Researcher: Which surface of the target does this binder cover? The target is YlmC, a sporulation protein with a PRC-barrel domain, from the Terrabacteria group. The binder is a 63-residue minibinder.
Target sequence: MTQERSTPLVRLADTHLTLASDLDDIRGRDVVDRNGDEVGEVEDLVIDPGERRVRMLEVGSGGFLGIGEKKQLIPVDAVTGVNDVVHIETAREHVASGPEYDPDIVQEPEYAASVYDHYGYPPFWSPGYIYPGFPFYGAGPR
Starting binder sequence: QRRRRRKIYYRFKRILQRRRIEARKALRAANGQPPPENLNLEENDPEAMAEDEAIIQRLMALL

Backbone model:
């Protein structure tokens, strides 16, 4: 019962932290799903300030699949590659059905847990968690 | 469109970030300091952040 890593997640924009490399700042890039379909745009990064890691993408969308403007969190674990766009392994319909994100509640631990559960990943505070790296640039050059 | 302006905003931001990052790397090297190991995120100077934001806003206003 040692899950008491009490490092709440926060938005990067609300901190004094910045990315250590400008190449890692994927804000403003489009997100596409495993079929190449548009999911949205990276609007901010949700971070773990205690371990200095990016944990999730805040992705905003404007009306894909008839869905109005929404914000969703996508764990970095779902990212399969990054070039001019961010590629995720999840279908956009699954992203759209996930917990709706309100920036004012991002720090709630239950909310983060619900996001990981939705995508089927172990939460980052799980024993034996291996950070997938950030950002994923695929196997090739950037 | 608003998405296109956001992409332009982050292009400017990354340019200014690169200058700040390279300056910090050079200062660490000049002082004999090792590079940081865990490198998603690092502390930033709030005054420098505010200066860069002001520059970006002026550039965006020209578009």
């Amino acid at each position: 019962m040692t899950q008491e890593r009490s490092t709440p997640l926060v938005r990067l924009a609300d901190t004094h932290l910045t990315l250590a490399s400008d190449l890692d700042d994927i804000r403003g890039r489009d997100v596409v799903d495993r079929n190449g379909d548009e999911v949205g745009e990276v609007e901010d990064l949700v971070i773990d300030p205690g371990e200095r890691r990016v944990r999730m993408l805040e992705v905003g969308s404007g009306g894909f699949l008839g869905i109005g403007e929404k914000k969703q969190l996508i764990p970095v674990d779902a990212v399969t590659g990054v070039n001019d766009v961010v590629h995720i392994e999840t279908a956009r319909e699954h992203v759209a059905s996930g917990p709706e994100y309100d920036p004012d509640i991002v720090q709630e631990p239950e909310y983060a847990a619900s996001v990981y559960d939705h995508y089927g990943y172990p939460p980052f505070w799980s024993p034996g968690y291996i950070y997938p790296g950030f950002p994923f640039y695929g196997a090739g050059p950037r | 469109q608003r998405r296109r302006r956001r992409k332009i905003y982050y292009r400017f931001k990354r340019i200014l970030q690169r200058r700040r990052i390279e300056a910090r790397k050079a200062l660490r090297a000049a002082n004999g300091q090792p590079p940081p190991e865990n490198l998603n995120l690092e502390e930033n100077d709030p005054e420098a952040m505010a200066e860069d934001e002001a520059i970006i806003q002026r550039l965006m206003a020209l578009l």

Modeller: It covers a largely acidic face with a greasy strip beside it. The acids are the target's D22, D25, D30, E38 and E41. The binder's helix 1 lies over them with R3, R6, K7, R14 and R18, and its I21 packs on the target's A20, S21 and D22. Next to the helix, the binder's strand 1 pairs with the target around T18. There, binder L41 packs on the target's L17, L19 and I47, and binder E43 forms a salt bridge with the target's R52. Binder N40, in the loop before that strand, meets the target's Y131 and F134. All of this is computed: the structures and the outcomes below are predictions, not measurements.

Researcher: Trial 1 is Q17M, in the middle of helix 1. Could it weaken the interaction with the target?

Modeller: Unlikely; it is predicted to strengthen it, so the parent sequence now carries M17. Q17 hydrogen-bonds to the target's D25. M17 gives that up and packs on L19, D22 and D25 instead. The likely reason is that a longer, greasier side chain gains more from packing than the single hydrogen bond gave.

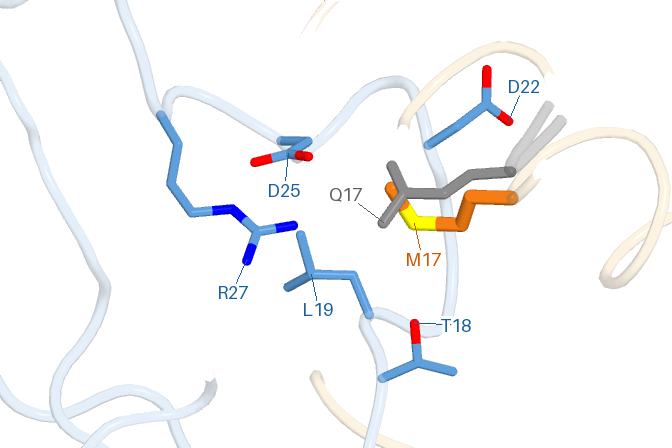
Q17M, with the old side chain in gray, the new one in orange and the target's T18, L19, D22, D25 and R27 in blue. Dashes in these pictures mark polar contacts in a single prediction; the discussion ignores those that don't recur across predictions.

Researcher: Trial 2 is R14Y, also on helix 1. What happens to binding of the target?

Modeller: Binding probably deteriorates, and by a lot, so R14 stays. Its side chain hydrogen-bonds to the backbone of the target's D25 and R27 and packs on D25. The model cannot place Y14 with confidence. Tyrosine has no positive charge to offer an acidic patch, which may be the cause.

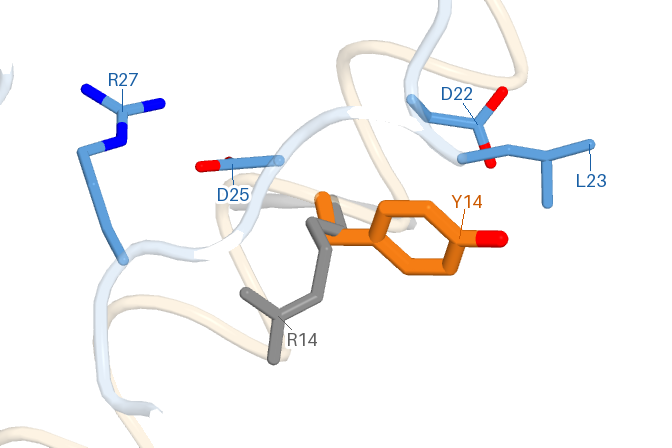
R14Y laid onto the earlier design's pose, with the target's D22, L23, D25 and R27.

Researcher: Trial 3 pairs R6I on helix 1 with E42I on strand 1. Is the variant better, worse or the same as the parent sequence?

Modeller: Much worse, by prediction, and neither mutation is kept. R6 packs on the target's E41 and E43 and forms a salt bridge with E41. E42 pairs backbone to backbone with T18 and packs on A20. Neither isoleucine gets a reliable position. Losing R6's charge opposite E41 probably hurts, but the two mutations can't be separated.

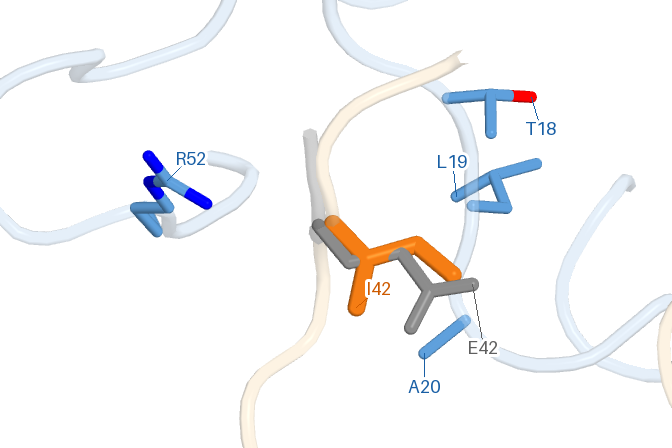
E42I, with the target's T18, L19, A20 and R52.

Researcher: Trial 4 combines R3S, near the start of helix 1, with N40Y in the loop. What is the expected binding outcome?

Modeller: Likely improved relative to the parent sequence, which now takes up both. S3 swaps R3's salt bridges with the target's D30, E38 and E41 for a hydrogen bond to E41. Y40 keeps the backbone pairing with A20 and the packing on Y131 and F134, but loses contacts with R52, R53 and V54. Nearby, the side chain of binder N38 now hydrogen-bonds to the backbone of E51 and R52. An aromatic ring probably suits Y131 and F134, though the gain belongs to the pair.

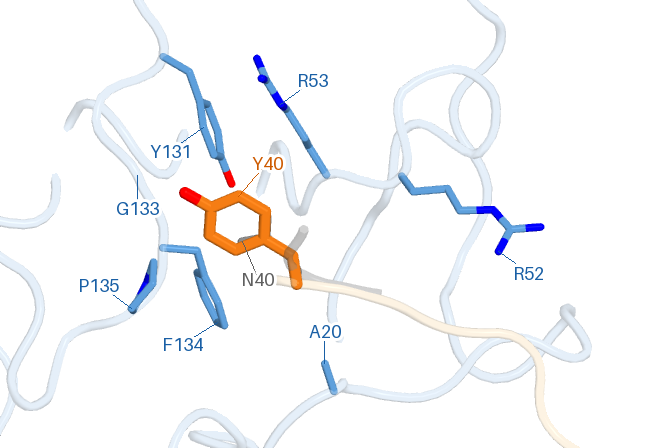
N40Y, with the target's A20, R52, R53, Y131, G133, F134 and P135.

Researcher: Trial 5 is S3R together with R18Q, both on helix 1. What does the pair do to binding?

Modeller: It is predicted to impair binding severely, so S3 and R18 remain. R3 regains salt bridges with the target's D30 and E38, while binder K7 loses its own with E41. Q18 still packs on D22, but without arginine's positive charge, which may matter beside an acid. This trial alone can't say which mutation does the damage.

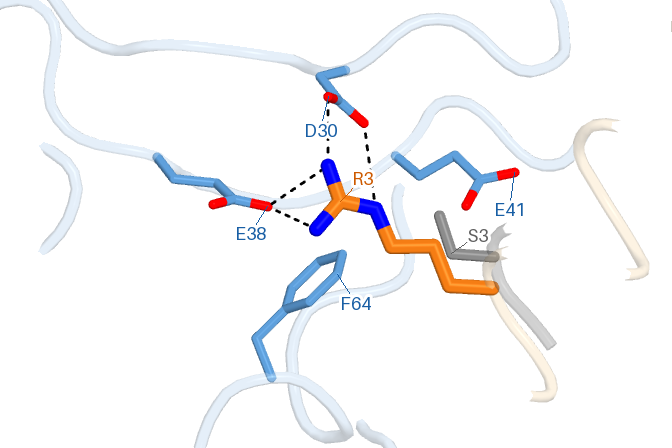
S3R, with the target's D30, E38, E41 and F64.

Researcher: Trial 6 is R18I. Could it weaken the interaction with the target?

Modeller: Yes, it likely weakens it greatly, and R18 stays. R18 packs on the target's D22, whereas I18 has no dependable placement. A greasy side chain can't answer D22's negative charge, a plausible reason for the fall.

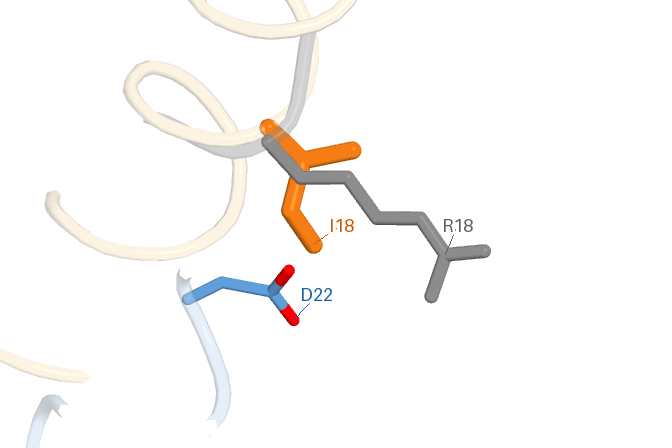
R18I, with the target's D22.

Researcher: Trial 7 is I21D, one helical turn further along. What happens to binding?

Modeller: Binding probably deteriorates sharply, so the parent sequence keeps I21. That isoleucine packs on the target's S21 and D22. D21 can't be positioned with any certainty. It would put a negative charge near D22, so repulsion is a likely cause.

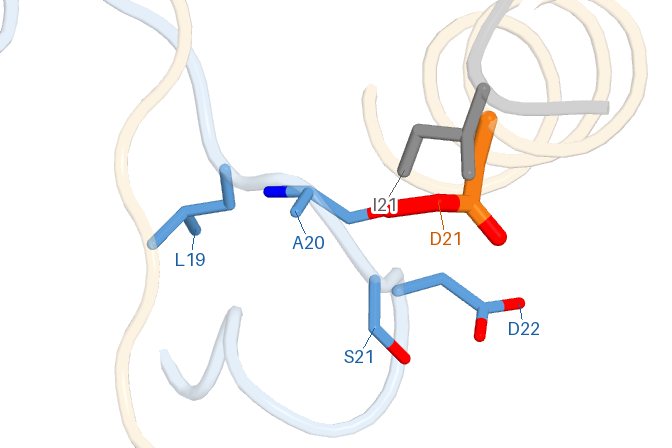
I21D, with the target's L19, A20, S21 and D22.

Researcher: Trial 8 is L39P, in the loop before strand 1. Is the variant better, worse or the same as the parent sequence?

Modeller: About the same, by prediction, and L39 is kept for now. Both L39 and P39 only graze the target's A20 and D24. With so little contact either way, a small effect is unsurprising.

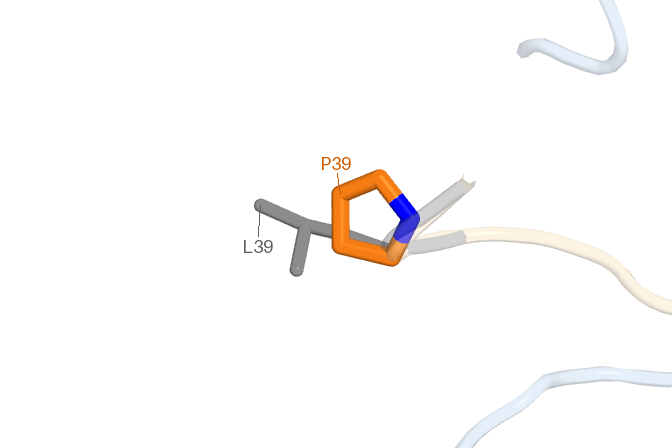
L39P, with no target residue close enough to be drawn.

Researcher: Trial 9 is R14L with Y40W. What is the expected binding outcome?

Modeller: Likely far poorer than the parent sequence, which stays unchanged. L14 drops R14's hydrogen bonds to the backbone of the target's D25 and R27 and packs on D22 instead. W40 keeps the backbone pairing with A20 but trades Y131 and F134 for A20 and R52. Losing the charge at position 14 probably contributes; tryptophan's share is unknown.

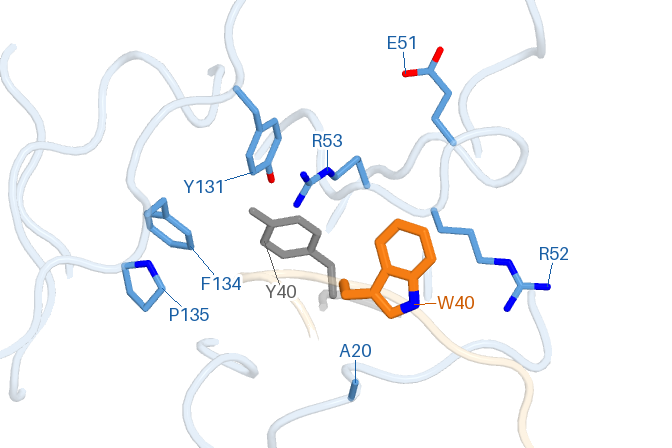
Y40W, with the target's A20, E51, R52, R53, Y131, F134 and P135.

Researcher: Trial 10 is K7Y on helix 1 with E43Y on strand 1. What does the pair do to binding?

Modeller: It is predicted to impair binding badly, and neither tyrosine is carried forward. K7 forms salt bridges with the target's D30 and E41, and E43 forms one with R52. Neither Y7 nor Y43 is placed confidently. Tyrosine is uncharged, so both sets of salt bridges would go, a probable reason for the drop.

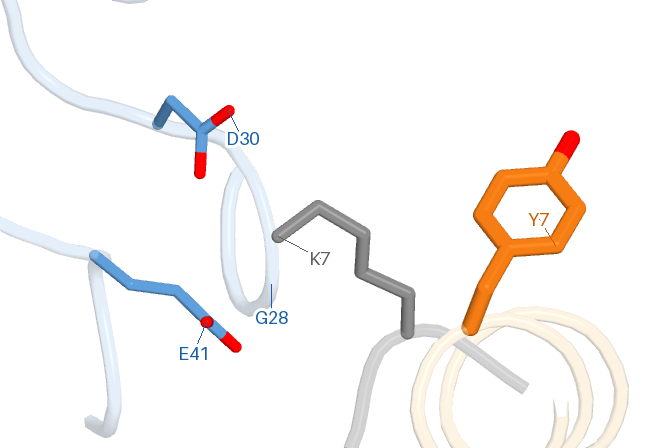
K7Y laid onto the earlier design's pose, with the target's G28, D30 and E41.

Researcher: Trial 11 is R18Q by itself. Could it weaken the interaction with the target?

Modeller: Yes, it likely weakens it markedly, so R18 remains. The listed contact doesn't change, since R18 and Q18 both pack on the target's D22. What differs is the positive charge, and its loss is the likeliest explanation. R18Q alone could therefore account for the fall in trial 5, which leaves S3R unjudged.

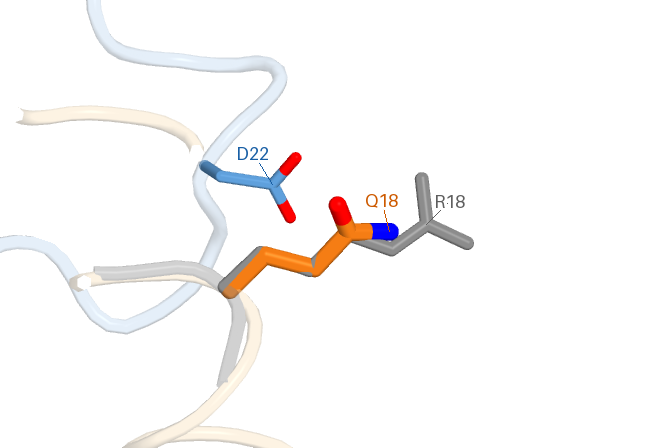
R18Q, with the target's D22.

Researcher: Trial 12 is Q1N, at the binder's first residue, with N44Q at the end of strand 1. What happens to binding?

Modeller: Binding probably improves, and the parent sequence now includes both. Position 1 has no steady contact with the target before or after. Q44 keeps N44's backbone pairing with H16 and its packing on T18. The contacts therefore don't explain the gain, and it can't be credited to either mutation.

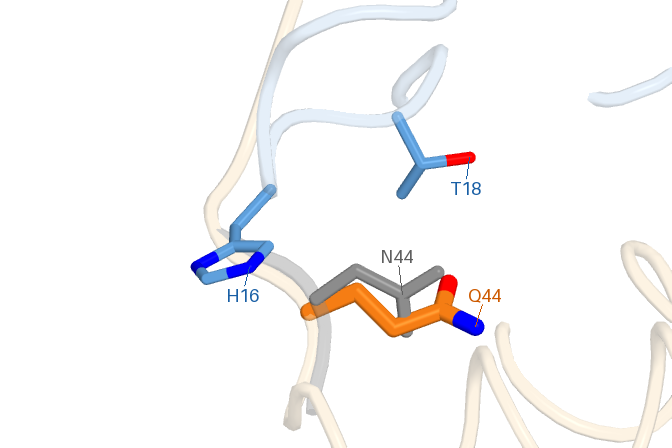
N44Q, with the target's H16 and T18.

Researcher: Trial 13 is Y10F on helix 1 with L39P in the loop. Is the variant better, worse or the same as the parent sequence?

Modeller: Better, by prediction, and both mutations are carried forward. F10 still packs on the target's R27 but loses Y10's hydrogen bond to the backbone of E43. P39 still makes only slight contact, now with A20 and D24. L39P on its own was roughly neutral in an earlier parent sequence, so Y10F may bring most of the gain, though the contacts don't show how.

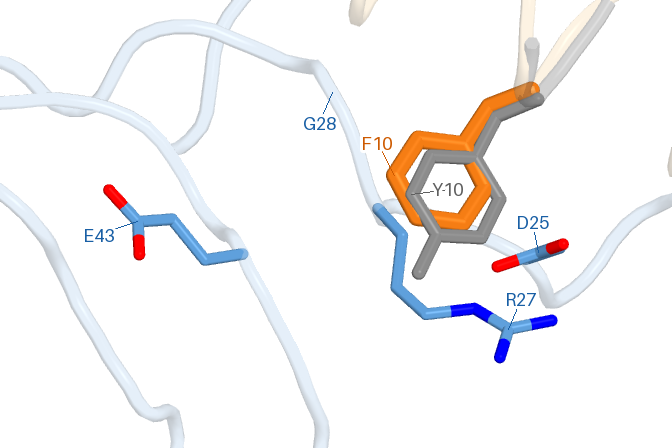
Y10F, with the target's D25, R27, G28 and E43.

Researcher: Trial 14 is L41E on strand 1 with M49W on helix 2. What is the expected binding outcome?

Modeller: Likely heavily impaired relative to the parent sequence, which keeps L41 and M49. L41 packs on the target's L19, I47, R52 and R53, and M49 packs on H16. The model is unsure where either replacement sits. Putting a charge where leucine meets L19 and I47 is probably costly, but M49W may also play a part.

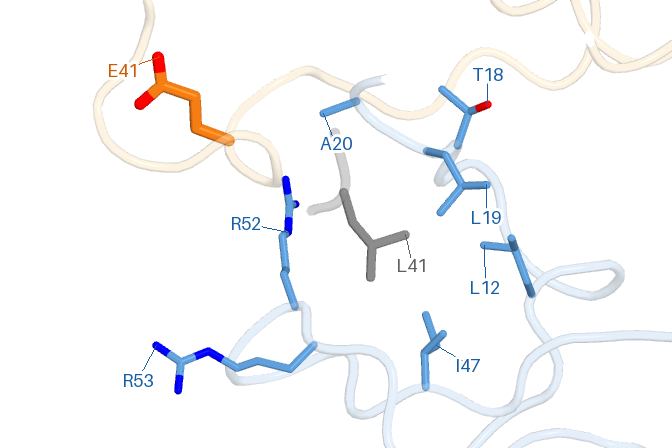
L41E laid onto the earlier design's pose, with the target's L12, T18, L19, A20, I47, R52 and R53.

Researcher: Trial 15 is K13L with R18H, both on helix 1. What does the pair do to binding?

Modeller: It is predicted to leave binding about unchanged, so K13 and R18 stay. L13 loses most of K13's packing on the target's R27. H18 still packs on D22 and adds a hydrogen bond to it. Histidine is polar and can carry a positive charge, which may be why it fares better here than glutamine or isoleucine did.

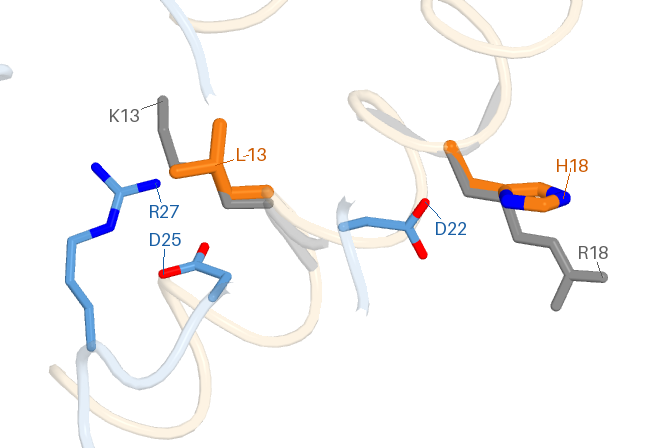
R18H and K13L, with the target's D22, D25 and R27.

Researcher: Trial 16 is Q44Y. Could it weaken the interaction with the target?

Modeller: Yes, it likely weakens it, though less drastically than many of the losing mutations, and Q44 is kept. Y44 holds the same backbone pairing with the target's H16 and the same packing on T18. Binder M17 even gains packing on L19. The contacts don't account for the loss.

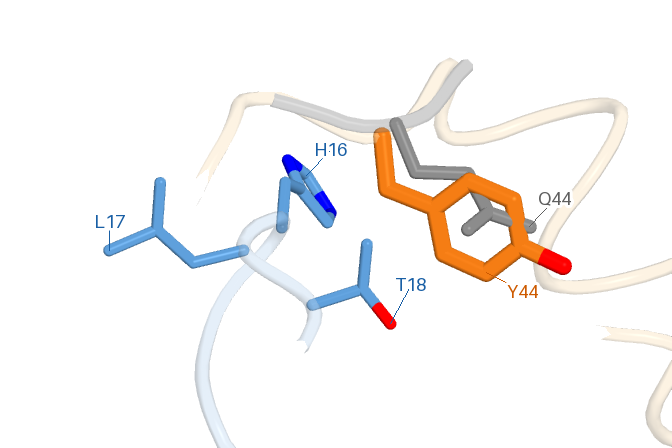
Q44Y, with the target's H16, L17 and T18.

Researcher: Trial 17 is Y40R with L41S, side by side where the loop enters strand 1. What happens to binding?

Modeller: Binding probably deteriorates steeply, and Y40 and L41 both stay. Y40 packs on the target's Y131 and F134, and L41 on L19, I47, R52 and R53. Neither R40 nor S41 has a trustworthy position. Serine is too small and polar to replace leucine's greasy contact, a likely part of the loss.

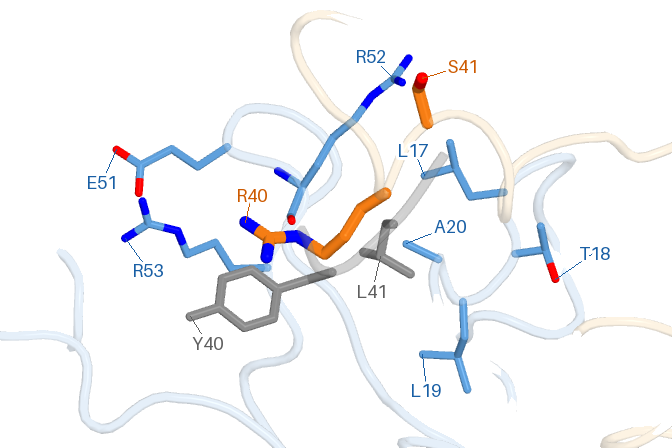
Y40R and L41S laid onto the earlier design's pose, with the target's L17, T18, L19, A20, E51, R52 and R53.

Researcher: Trial 18 is F10I on helix 1 with E43R on strand 1. Is the variant better, worse or the same as the parent sequence?

Modeller: Far worse, by prediction, so neither is adopted. The whole binder shifts. I10 leaves the target's R27, and R43 now meets H16 and sits near R52, where E43 had a salt bridge. Two like charges facing each other there probably hurt, though F10I may contribute.

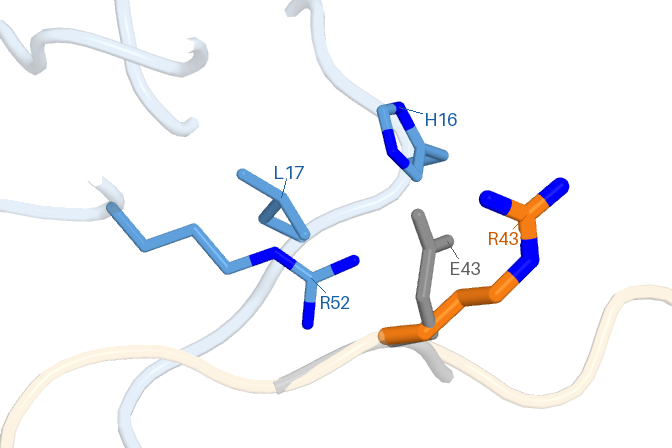
E43R, with the target's H16, L17 and R52.

Researcher: Which sequence ends up best overall?

Modeller: The one from trial 13, predicted to bind far better than the start. It carries Q1N, R3S, Y10F, Q17M, L39P, N40Y and N44Q.
Final binder sequence: NRSRRRKIYFRFKRILMRRRIEARKALRAANGQPPPENPYLEEQDPEAMAEDEAIIQRLMALL

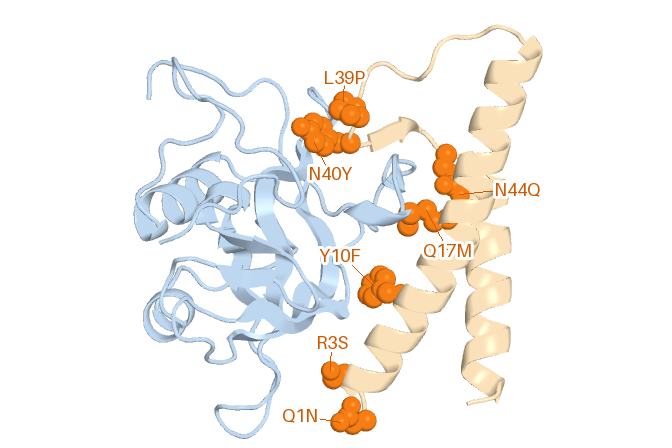
The whole final complex, with the target in pale blue, the binder in pale orange and the side chains that differ from the start as orange spheres.

Researcher: So what does this target want from a binder?

Modeller: The predictions favor positive charge on the helix facing the acids. Arginine at 14 and 18 matters most clearly: R14Y, R18I and R18Q each fail alone. Histidine at 18 seems tolerable, at least alongside K13L. R6 and K7 probably belong to the same group, but each was changed only together with another residue.

Between those charges, the helix wants greasy side chains: methionine at 17 rather than glutamine, and isoleucine at 21, never an acid. Phenylalanine at 10 looks favorable, though it arrived with L39P.

On the strand, the predictions favor leucine at 41, against the target's L19 and I47, and glutamate at 43, opposite R52. Both replacements tried at each position failed, always with a partner mutation. Tyrosine at 40 suits the aromatic Y131 and F134, again judged only in pairs. Glutamine at 44 is preferred to tyrosine, while position 39 is forgiving.

What to avoid, then, is removing positive charge near D22 and D25, adding negative charge beside D22, and putting polar or charged side chains in leucine 41's place. Whether the final design really binds is still unknown.